Side-chain replacements in an antibody Fv against a DUF3860 protein

The target was a DUF3860 domain-containing protein from a Nitrosopumilales archaeon, possibly just one domain of it. The site was a mostly helical, acid-rich surface, broken by a short loop.

Target sequence: MANDKTADIQARIETLLKGEPLKSYSKEEIIDKLSDSYPNMEVERMLGEMEVSSSMTNSQSHVDSTCRGGTVYFQWR

Starting Fv: VH: EVQLQQSGPELVKPGASVKMSCKASGYTFTDYGMHWVKQKPGQGLEWIGYISLPEDDTKYNEKFKGKATLTSDKSSSTAYMELSSLTSEDSAVYYCARFSGSRYWGQGTLVTVSA VL: DIVMTQSPATLSVTPGDRVSLSCRASQSVSTFLHWYRQKSHESPRLLIKYATSLASGIPSRFSGSGSGSDFTLSINSVEPEDVGVYYCQNNLDQTYTFGSGTKLEIK

Predicted structure:
Amino acid sequence: MANDKTADIQARIETLLKGEPLKSYSKEEIIDKLSDSYPNMEVERMLGEMEVSSSMTNSQSHVDSTCRGGTVYFQWR
Amino acid sequence: EVQLQQSGPELVKPGASVKMSCKASGYTFTDYGMHWVKQKPGQGLEWIGYISLPEDDTKYNEKFKGKATLTSDKSSSTAYMELSSLTSEDSAVYYCARFSGSRYWGQGTLVTVSA
Amino acid sequence: DIVMTQSPATLSVTPGDRVSLSCRASQSVSTFLHWYRQKSHESPRLLIKYATSLASGIPSRFSGSGSGSDFTLSINSVEPEDVGVYYCQNNLDQTYTFGSGTKLEIK
């Protein structure tokens, strides 16, 4: 089941972040926002992948992630 | 202030259908899906299904497939549930609810199925 | 189908008691577990989301713990206003299942 649906989830997360580029979203907020469209486990898995990608040296990702007080946040850059 | 205002009580005959409404205010209606929950008198909560917005995609508890039909009217910020082929087992309070972001519940619609 | 089993069915307590309510899922639901309280003649109200996150406006005497298949709602000092029925709910895979409920009563 990791096919078009997986790519679709990433695009929806990016659309959410791009729509409010000055807002940092917690992982929980993103899961909440997408829970009526996608399985929560799949969204959580995608966020983990995006967190790793965004932290790589010389990343060209438009998604920035930070960890504050044990909570991971995502923002469009 | 977020509110989910449901339509009034319904008294209906077996075999008929009923359509109830849930009007949302205080937030952008199309940003969140709408869920429906059944509660028979003195009993627990039973999830019926949801309609995701703005797409109008639906997902139902298997138990309610063919019984419940979920729709929306985006221009009036209103979600609807229609129950078909009513029997006494359908007598209950029906809630609409938003289960994402902050979570909100309507006040419930009492449906009584009586000959 | 995921079955959510709550225990005890009824809990009678004295104001000030520390109480714990249990919710067990028939399979892992990760942290996708939420707690509601329903007072008599009212709609349910969210208390805890995602197993441990306190909902806005809910007193800090409420807390949640657990992950996977075993979850606990704790009230560290019960107040008379806490009377009601408590339900757990999971939303693992776009389906939503409620537990059977625990009725909290004051002696």
């Amino acid at each position: 089941m990791a096919n078009d649906k997986t790519a679709d989830i990433q695009a929806r997360i990016e659309t959410l972040l791009k729509g409010e580029p000055l807002k940092s979203y917690s992982k929980e907020e993103i899961i909440d926002k997408l829970s009526d469209s996608y399985p929560n486990m799949e969204v959580e898995r995608m966020l983990g992948e995006m967190e790793v990608s965004s932290s790589m040296t010389n990343s060209q990702s438009h998604v920035d992630s930070t960890c504050r007080g044990g909570t991971v946040y995502f923002q469009w850059r | 202030e977020v509110q989910l205002q449901q339509s009034g009580p319904e008294l209906v005959k077996p075999g008929a259908s009923v359509k109830m409404s849930c009007k949302a205010s205080g937030y952008t209606f199309t940003d969140y899906g709408m869920h429906w929950v059944k509660q028979k008198p003195g009993q627990g909560l039973e999830w019926i299904g949801y309609i995701s917005l703005p797409e109008d995609d639906t997902k139902y508890n298997e138990k309610f497939k063919g019984k419940a039909t979920l729709t929306s009217d985006k221009s009036s910020s209103t979600a609807y549930m229609e129950l078909s082929s009513l029997t006494s087992e359908d007598s209950a309070v029906y809630y609409c609810a938003r289960f994402s972001g902050s979570r909100y519940w309507g006040q419930g619609t009492l449906v009584t199925v009586s000959a | 189908d995921i079955v959510m089993t709550q225990s005890p069915a009824t809990l009678s307590v004295t104001p000030g008691d520390r109480v714990s309510l249990s919710c067990r899922a028939s399979q892992s639901v990760s942290t996708f577990l939420h707690w509601y309280r329903q007072k008599s003649h009212e709609s349910p109200r969210l208390l805890i989301k995602y197993a441990t996150s306190l909902a806005s406006g809910i007193p800090s005497r409420f807390s949640g713990s657990g992950s996977g298949s075993d979850f606990t709602l704790s009230i560290n000092s019960v107040e008379p206003e806490d009377v009601g029925v408590y339900y757990c709910q999971n939303n693992l895979d776009q389906t939503y299942t409620f537990g059977s409920g625990t009725k909290l009563e004051i002696k």

Numbering is sequential along each chain rather than by an antibody scheme. Binder residues carry a VH or VL label; unlabelled residues are the target's. The site ran from E28 to E44, with Y38 and P39 in the loop and R12 nearby. All structures and outcomes were computed, and none was measured. Each round modified the parent, meaning the best design so far.

1. VL D93N improved the modelled interface. The CDR-L3 aspartate had only grazed P39, whereas asparagine packed against P39 and M41 and hydrogen-bonded to the backbone of N40 and M41. An amide can donate to backbone carbonyls where a carboxylate cannot, which probably outweighed the bonds to N40 that VL N91 and VL L92 lost. This became the parent.

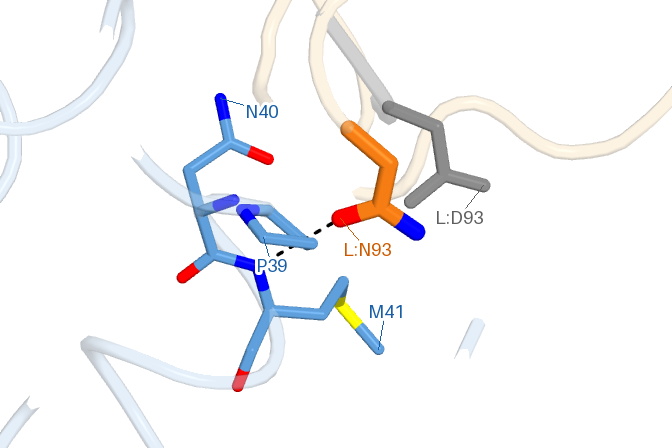
VL D93N beside target P39, N40 and M41, with the old side chain gray, the new one orange and target residues blue. Only one of the repeated predictions is pictured each time, with dashes for its possible hydrogen bonds; the description keeps to bonds found in a majority of the models.

2. VL Y50M/S53D/N91G was strongly disfavored by the calculation. In CDR-L2, the tyrosine had packed on E28 and D32 and hydrogen-bonded to D32; methionine held no steady contact. Neither did the aspartate, which may have been repelled by E28. The glycine lost the backbone bond to N40.

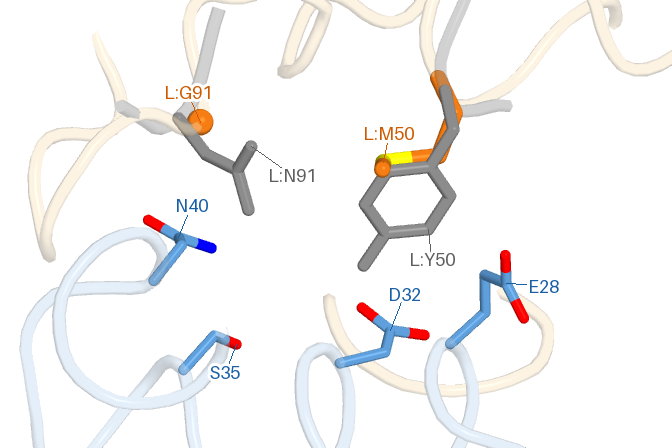
VL Y50M and VL N91G with target E28, D32, S35 and N40.

3. With VH G101S and VL N93D/Q94G, predicted affinity was much lower. The serine kept the CDR-H3 backbone bond to D32, so the damage more likely lay in CDR-L3. Aspartate undid the contacts from round 1, and glycine gave up glutamine's packing on D36 and Y38 and its bonds to the D36 and S37 backbone.

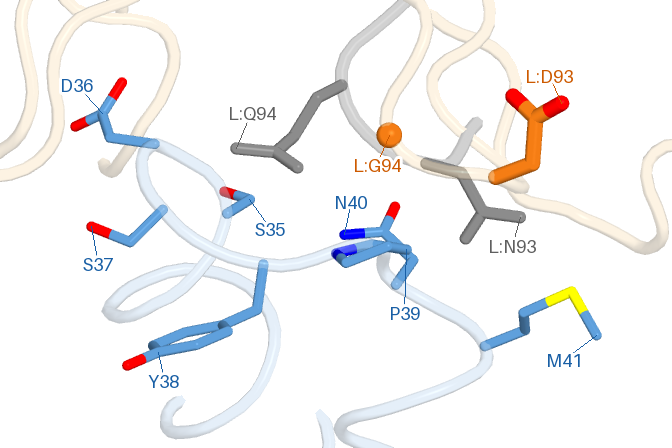
VL Q94G and VL N93D with target S35 through M41.

4. VL L92I had a negative predicted effect. Isoleucine still packed on M41 and added a backbone bond to N40, but neighboring VL N93 lost its contacts with P39 and N40. Branching close to the backbone may have shifted CDR-L3 unfavorably.

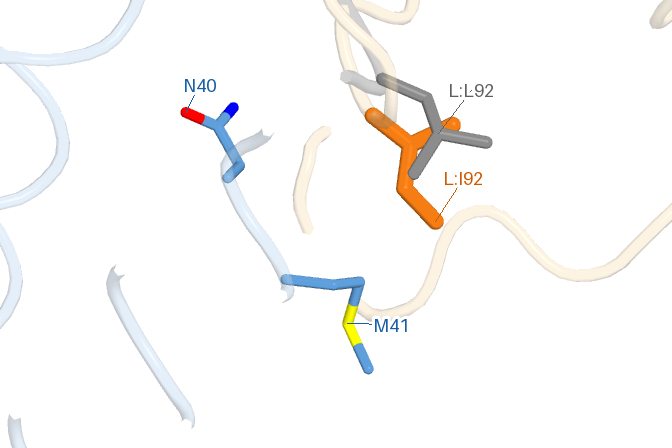
VL L92I beside target N40 and M41.

5. VH S52N/S100Q with VL S53T outperformed the parent in silico and took its place. The CDR-H2 asparagine reached further than serine, packing on D36 and bonding to its backbone and to S37. The CDR-H3 glutamine traded packing on D32 for packing on D36 and bonds to the D32 and K33 backbone. The threonine bonded to E28. Any of these neutral donors could have helped, even as VL N93 loosened its hold on P39 and N40.

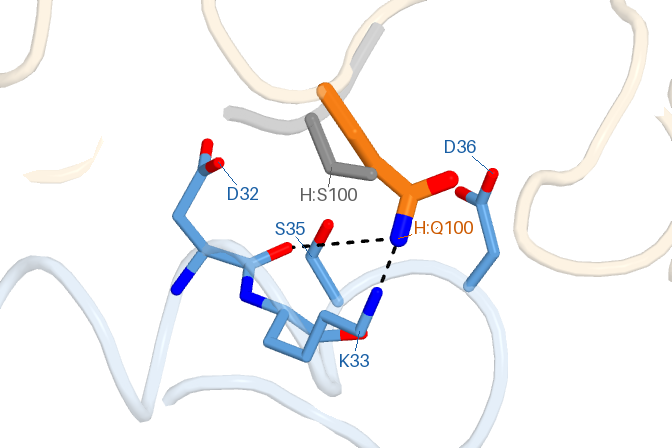
VH S100Q with target D32, K33, S35 and D36.

6. For VH E55L/Q100R with VL F32Y/L92V, the modelled interface deteriorated. Leucine gained packing on S37, the CDR-L1 tyrosine hydrogen-bonded to E44, and valine kept the old contacts with N40 and M41. However, arginine lost the bond to the D32 backbone, and VH H35 and VH N52 stopped packing on D36, perhaps from crowding.

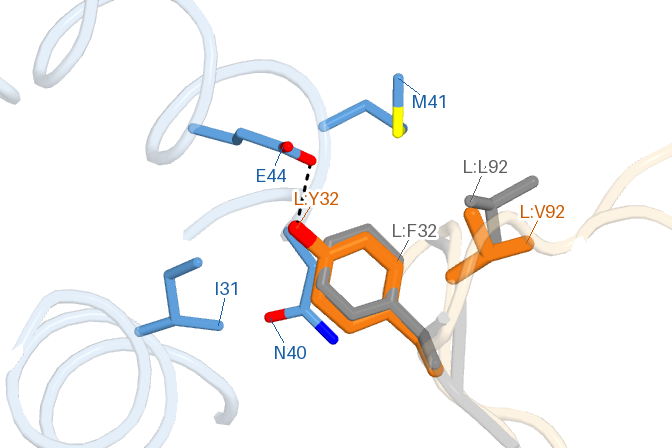
VL F32Y and VL L92V with target I31, N40, M41 and E44.

7. VH Y50K/G101A with VL S30L/Y50L underperformed badly in silico, and no reliable binding geometry emerged. In the parent, VH Y50 had packed and hydrogen-bonded at D36, and VL Y50 at D32. Losing these rings was a plausible cause, though the individual effects could not be separated.

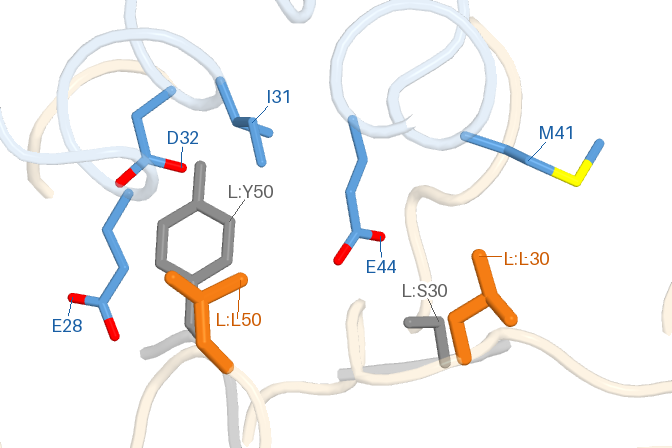
VL Y50L and VL S30L with target E28, I31, D32, M41 and E44.

8. The calculation heavily disfavored VH D31S/Y50W with VL F32W and could not place the Fv confidently. VH D31 had only brushed K33, but VH Y50 had rested on D36, and VL F32 on I31, N40, M41 and E44. Tryptophan may have been too bulky at either aromatic position.

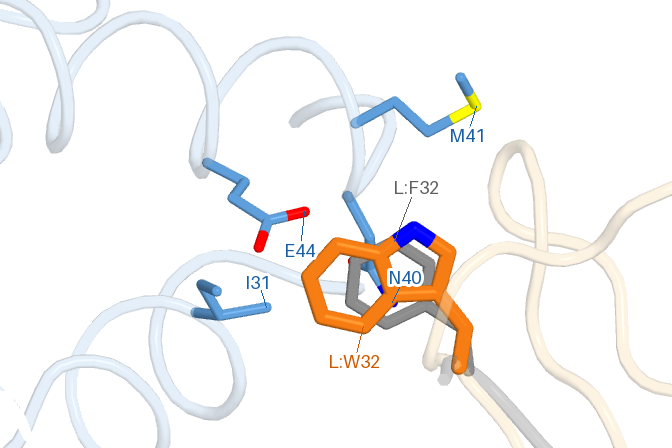
VL F32W with target I31, N40, M41 and E44.

9. VH F99L with VL K49H/N93V gave much lower predicted affinity. VH F99 and framework residue VL K49 lost only faint contacts. Valine packed on M41, but VL F32 stopped doing so, and VL T53 lost its bond to E28. These modest changes did not fully explain so large a drop.

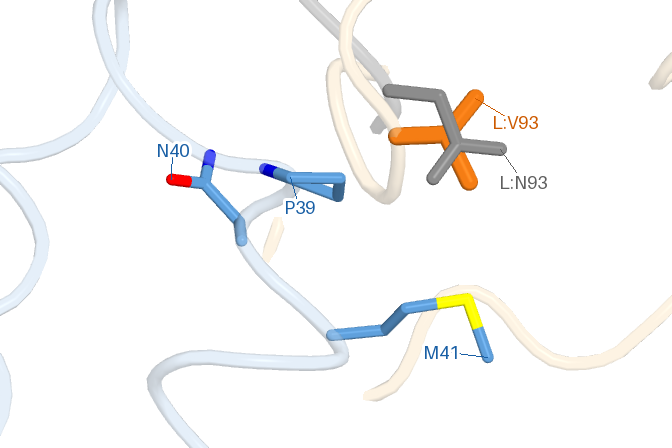
VL N93V beside target P39, N40 and M41.

10. The predicted effect of VH N52G with VL S30Y/T53Q was strongly negative. Glycine erased the asparagine's contacts with D36 and S37, and glutamine failed to keep the threonine's bond to E28. The new tyrosine packed on M41 while VL L92 lost that contact, suggesting an exchange rather than a gain.

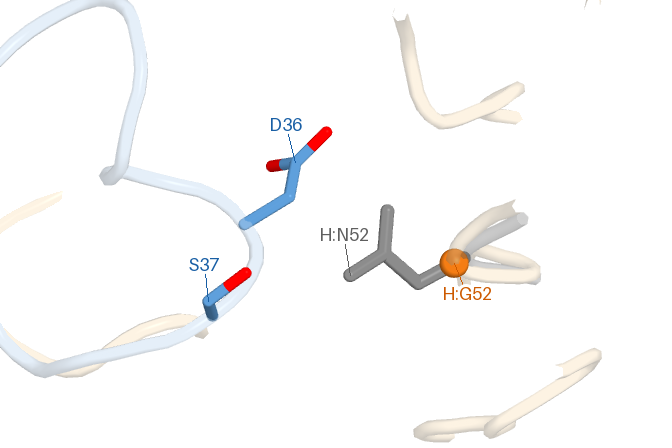
VH N52G beside target D36 and S37.

11. VH Q100R with VL F32Y/L92V/N93D underperformed in silico. This time arginine kept the backbone bonds and formed a salt bridge with D36, yet VH H35 and VH Y50 lost their packing there. Tyrosine and valine behaved as in round 6, and aspartate merely grazed P39, as asparagine had. The added charge pair did not rescue the combination.

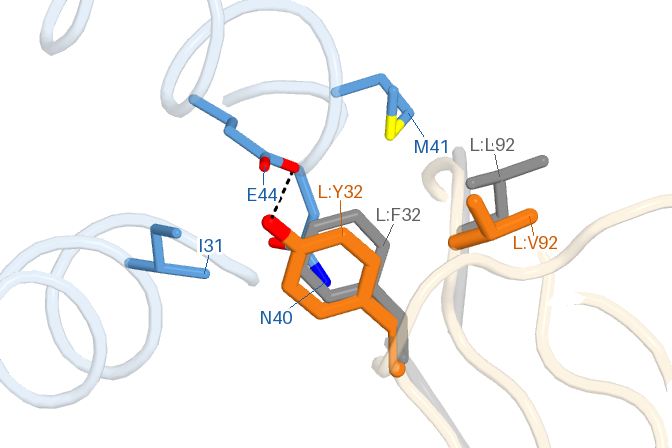
VL F32Y and VL L92V with target I31, N40, M41 and E44.

12. With VH G33T/Q100R and VL Y50K/N91P, predicted affinity was far lower and the placement uncertain. Threonine added bulk near D36, lysine removed the ring lying on E28 and D32, and proline removed an amide that had bonded to N40. Extra positive charge was apparently not enough on this acidic surface.

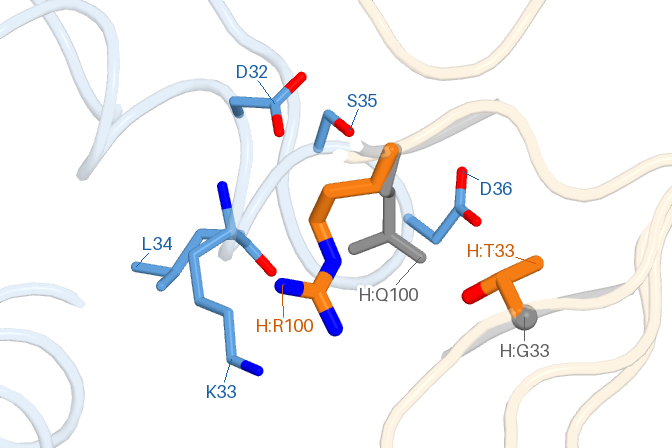
VH Q100R and VH G33T, laid onto the parent's pose, with target D32 through D36.

13. VL F32N/N91S/L92S/N93F was strongly disfavored by the calculation, leaving no dependable model of the complex. Small polar residues replaced the phenylalanine and leucine that had covered M41, and the VL N91 amide facing N40 was gone. Lost hydrophobic packing was one likely contributor.

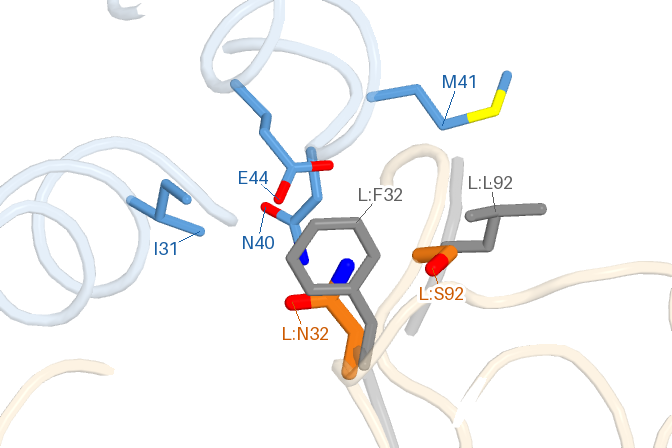
VL F32N and VL L92S, laid onto the parent's pose, with target I31, N40, M41 and E44.

14. VL Y96F lowered predicted affinity. The CDR-L3 tyrosine had hydrogen-bonded to D36, which phenylalanine scarcely reached. Since only the hydroxyl was removed, this was good evidence that D36 favored a donor here.

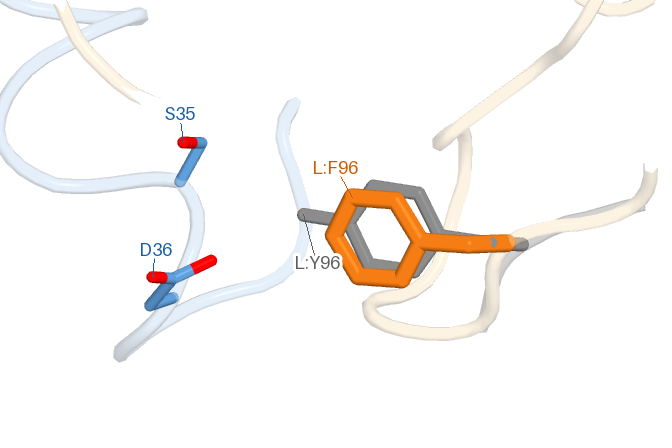
VL Y96F beside target S35 and D36.

15. VH D31W/Q100E with VL N91L/N93Y made the modelled interface deteriorate sharply, with no trustworthy pose. Glutamate put a negative charge where glutamine had donated bonds beside D32 and D36, and leucine could not reproduce the side-chain bond to N40. Either change, or the added aromatic bulk, could have been responsible.

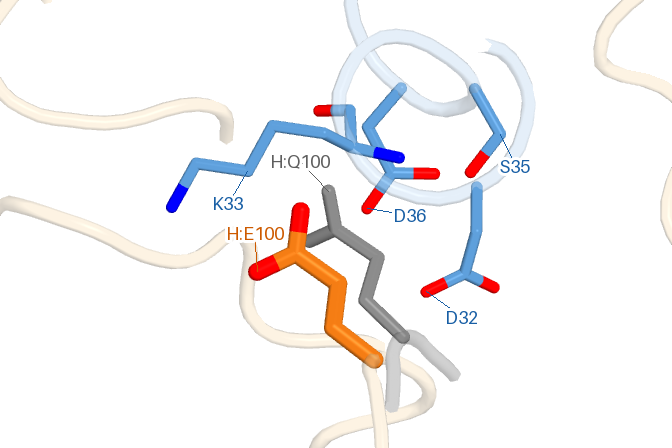
VH Q100E, laid onto the parent's pose, with target D32, K33, S35 and D36.

16. VH Y50F/E55L with VL F32Y/T95R had a positive predicted effect and was kept. Phenylalanine still packed on D36 without the tyrosine's hydrogen bond. Leucine replaced an unengaged acid and packed on S37. The new tyrosine gave up packing on I31 and E44 but bonded to E44 and the N40 backbone, while arginine made no steady contact. VL N93 regained P39 and N40 as VL N91 and VL L92 lost bonds to N40. VH E55L and VL F32Y had also appeared in round 6, hinting that VH Q100R or VL L92V was the liability there.

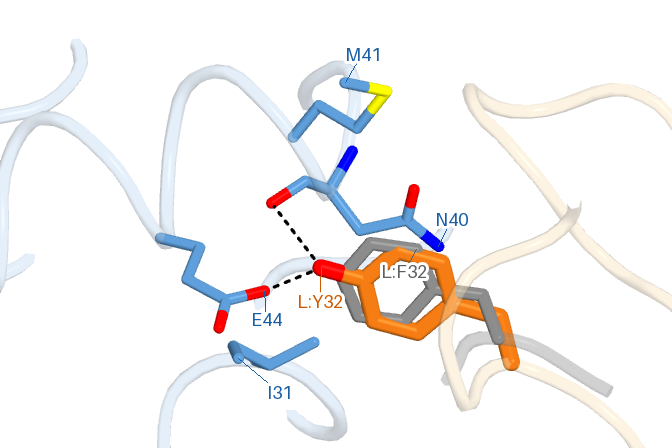
VL F32Y with target I31, N40, M41 and E44.

The round 16 design was the best overall, with a confidently modelled interface and predicted binding far better than the start. It carried VH Y50F/S52N/E55L/S100Q and VL F32Y/S53T/D93N/T95R.

Final Fv: VH: EVQLQQSGPELVKPGASVKMSCKASGYTFTDYGMHWVKQKPGQGLEWIGFINLPLDDTKYNEKFKGKATLTSDKSSSTAYMELSSLTSEDSAVYYCARFQGSRYWGQGTLVTVSA VL: DIVMTQSPATLSVTPGDRVSLSCRASQSVSTYLHWYRQKSHESPRLLIKYATTLASGIPSRFSGSGSGSDFTLSINSVEPEDVGVYYCQNNLNQRYTFGSGTKLEIK

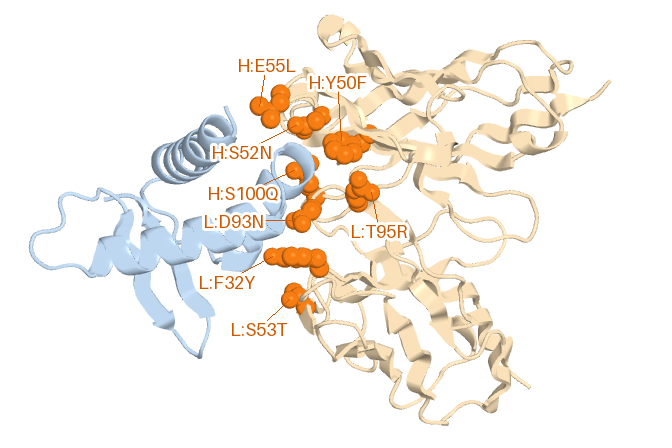
The final complex, with the target pale blue, the binder pale orange and side chains that differ from the start as orange spheres.

Overall, the predictions favored surrounding the target's acids and exposed backbone with mostly neutral donors, supported by aromatic packing. D36 was the hub, engaged by VH H35, a single ring at VH 50, amides at VH 52, VH 100 and VL 94, and the VL Y96 hydroxyl. D32 paired with VH R103, the VH G101 backbone and VL Y50, and E28 with VL T53. Around P39 to E44, the favored set was asparagine at VL 91 and VL 93, leucine at VL 92 and phenylalanine or tyrosine at VL 32.

The clearest things to avoid, each disfavored on its own, were aspartate at VL 93, isoleucine at VL 92 and losing the VL Y96 hydroxyl. Combined replacements also argued, less directly, against either charge at VH 100, tryptophan at VH 50 or VL 32, removing the VL Y50 ring, and cutting contacting amides back to glycine.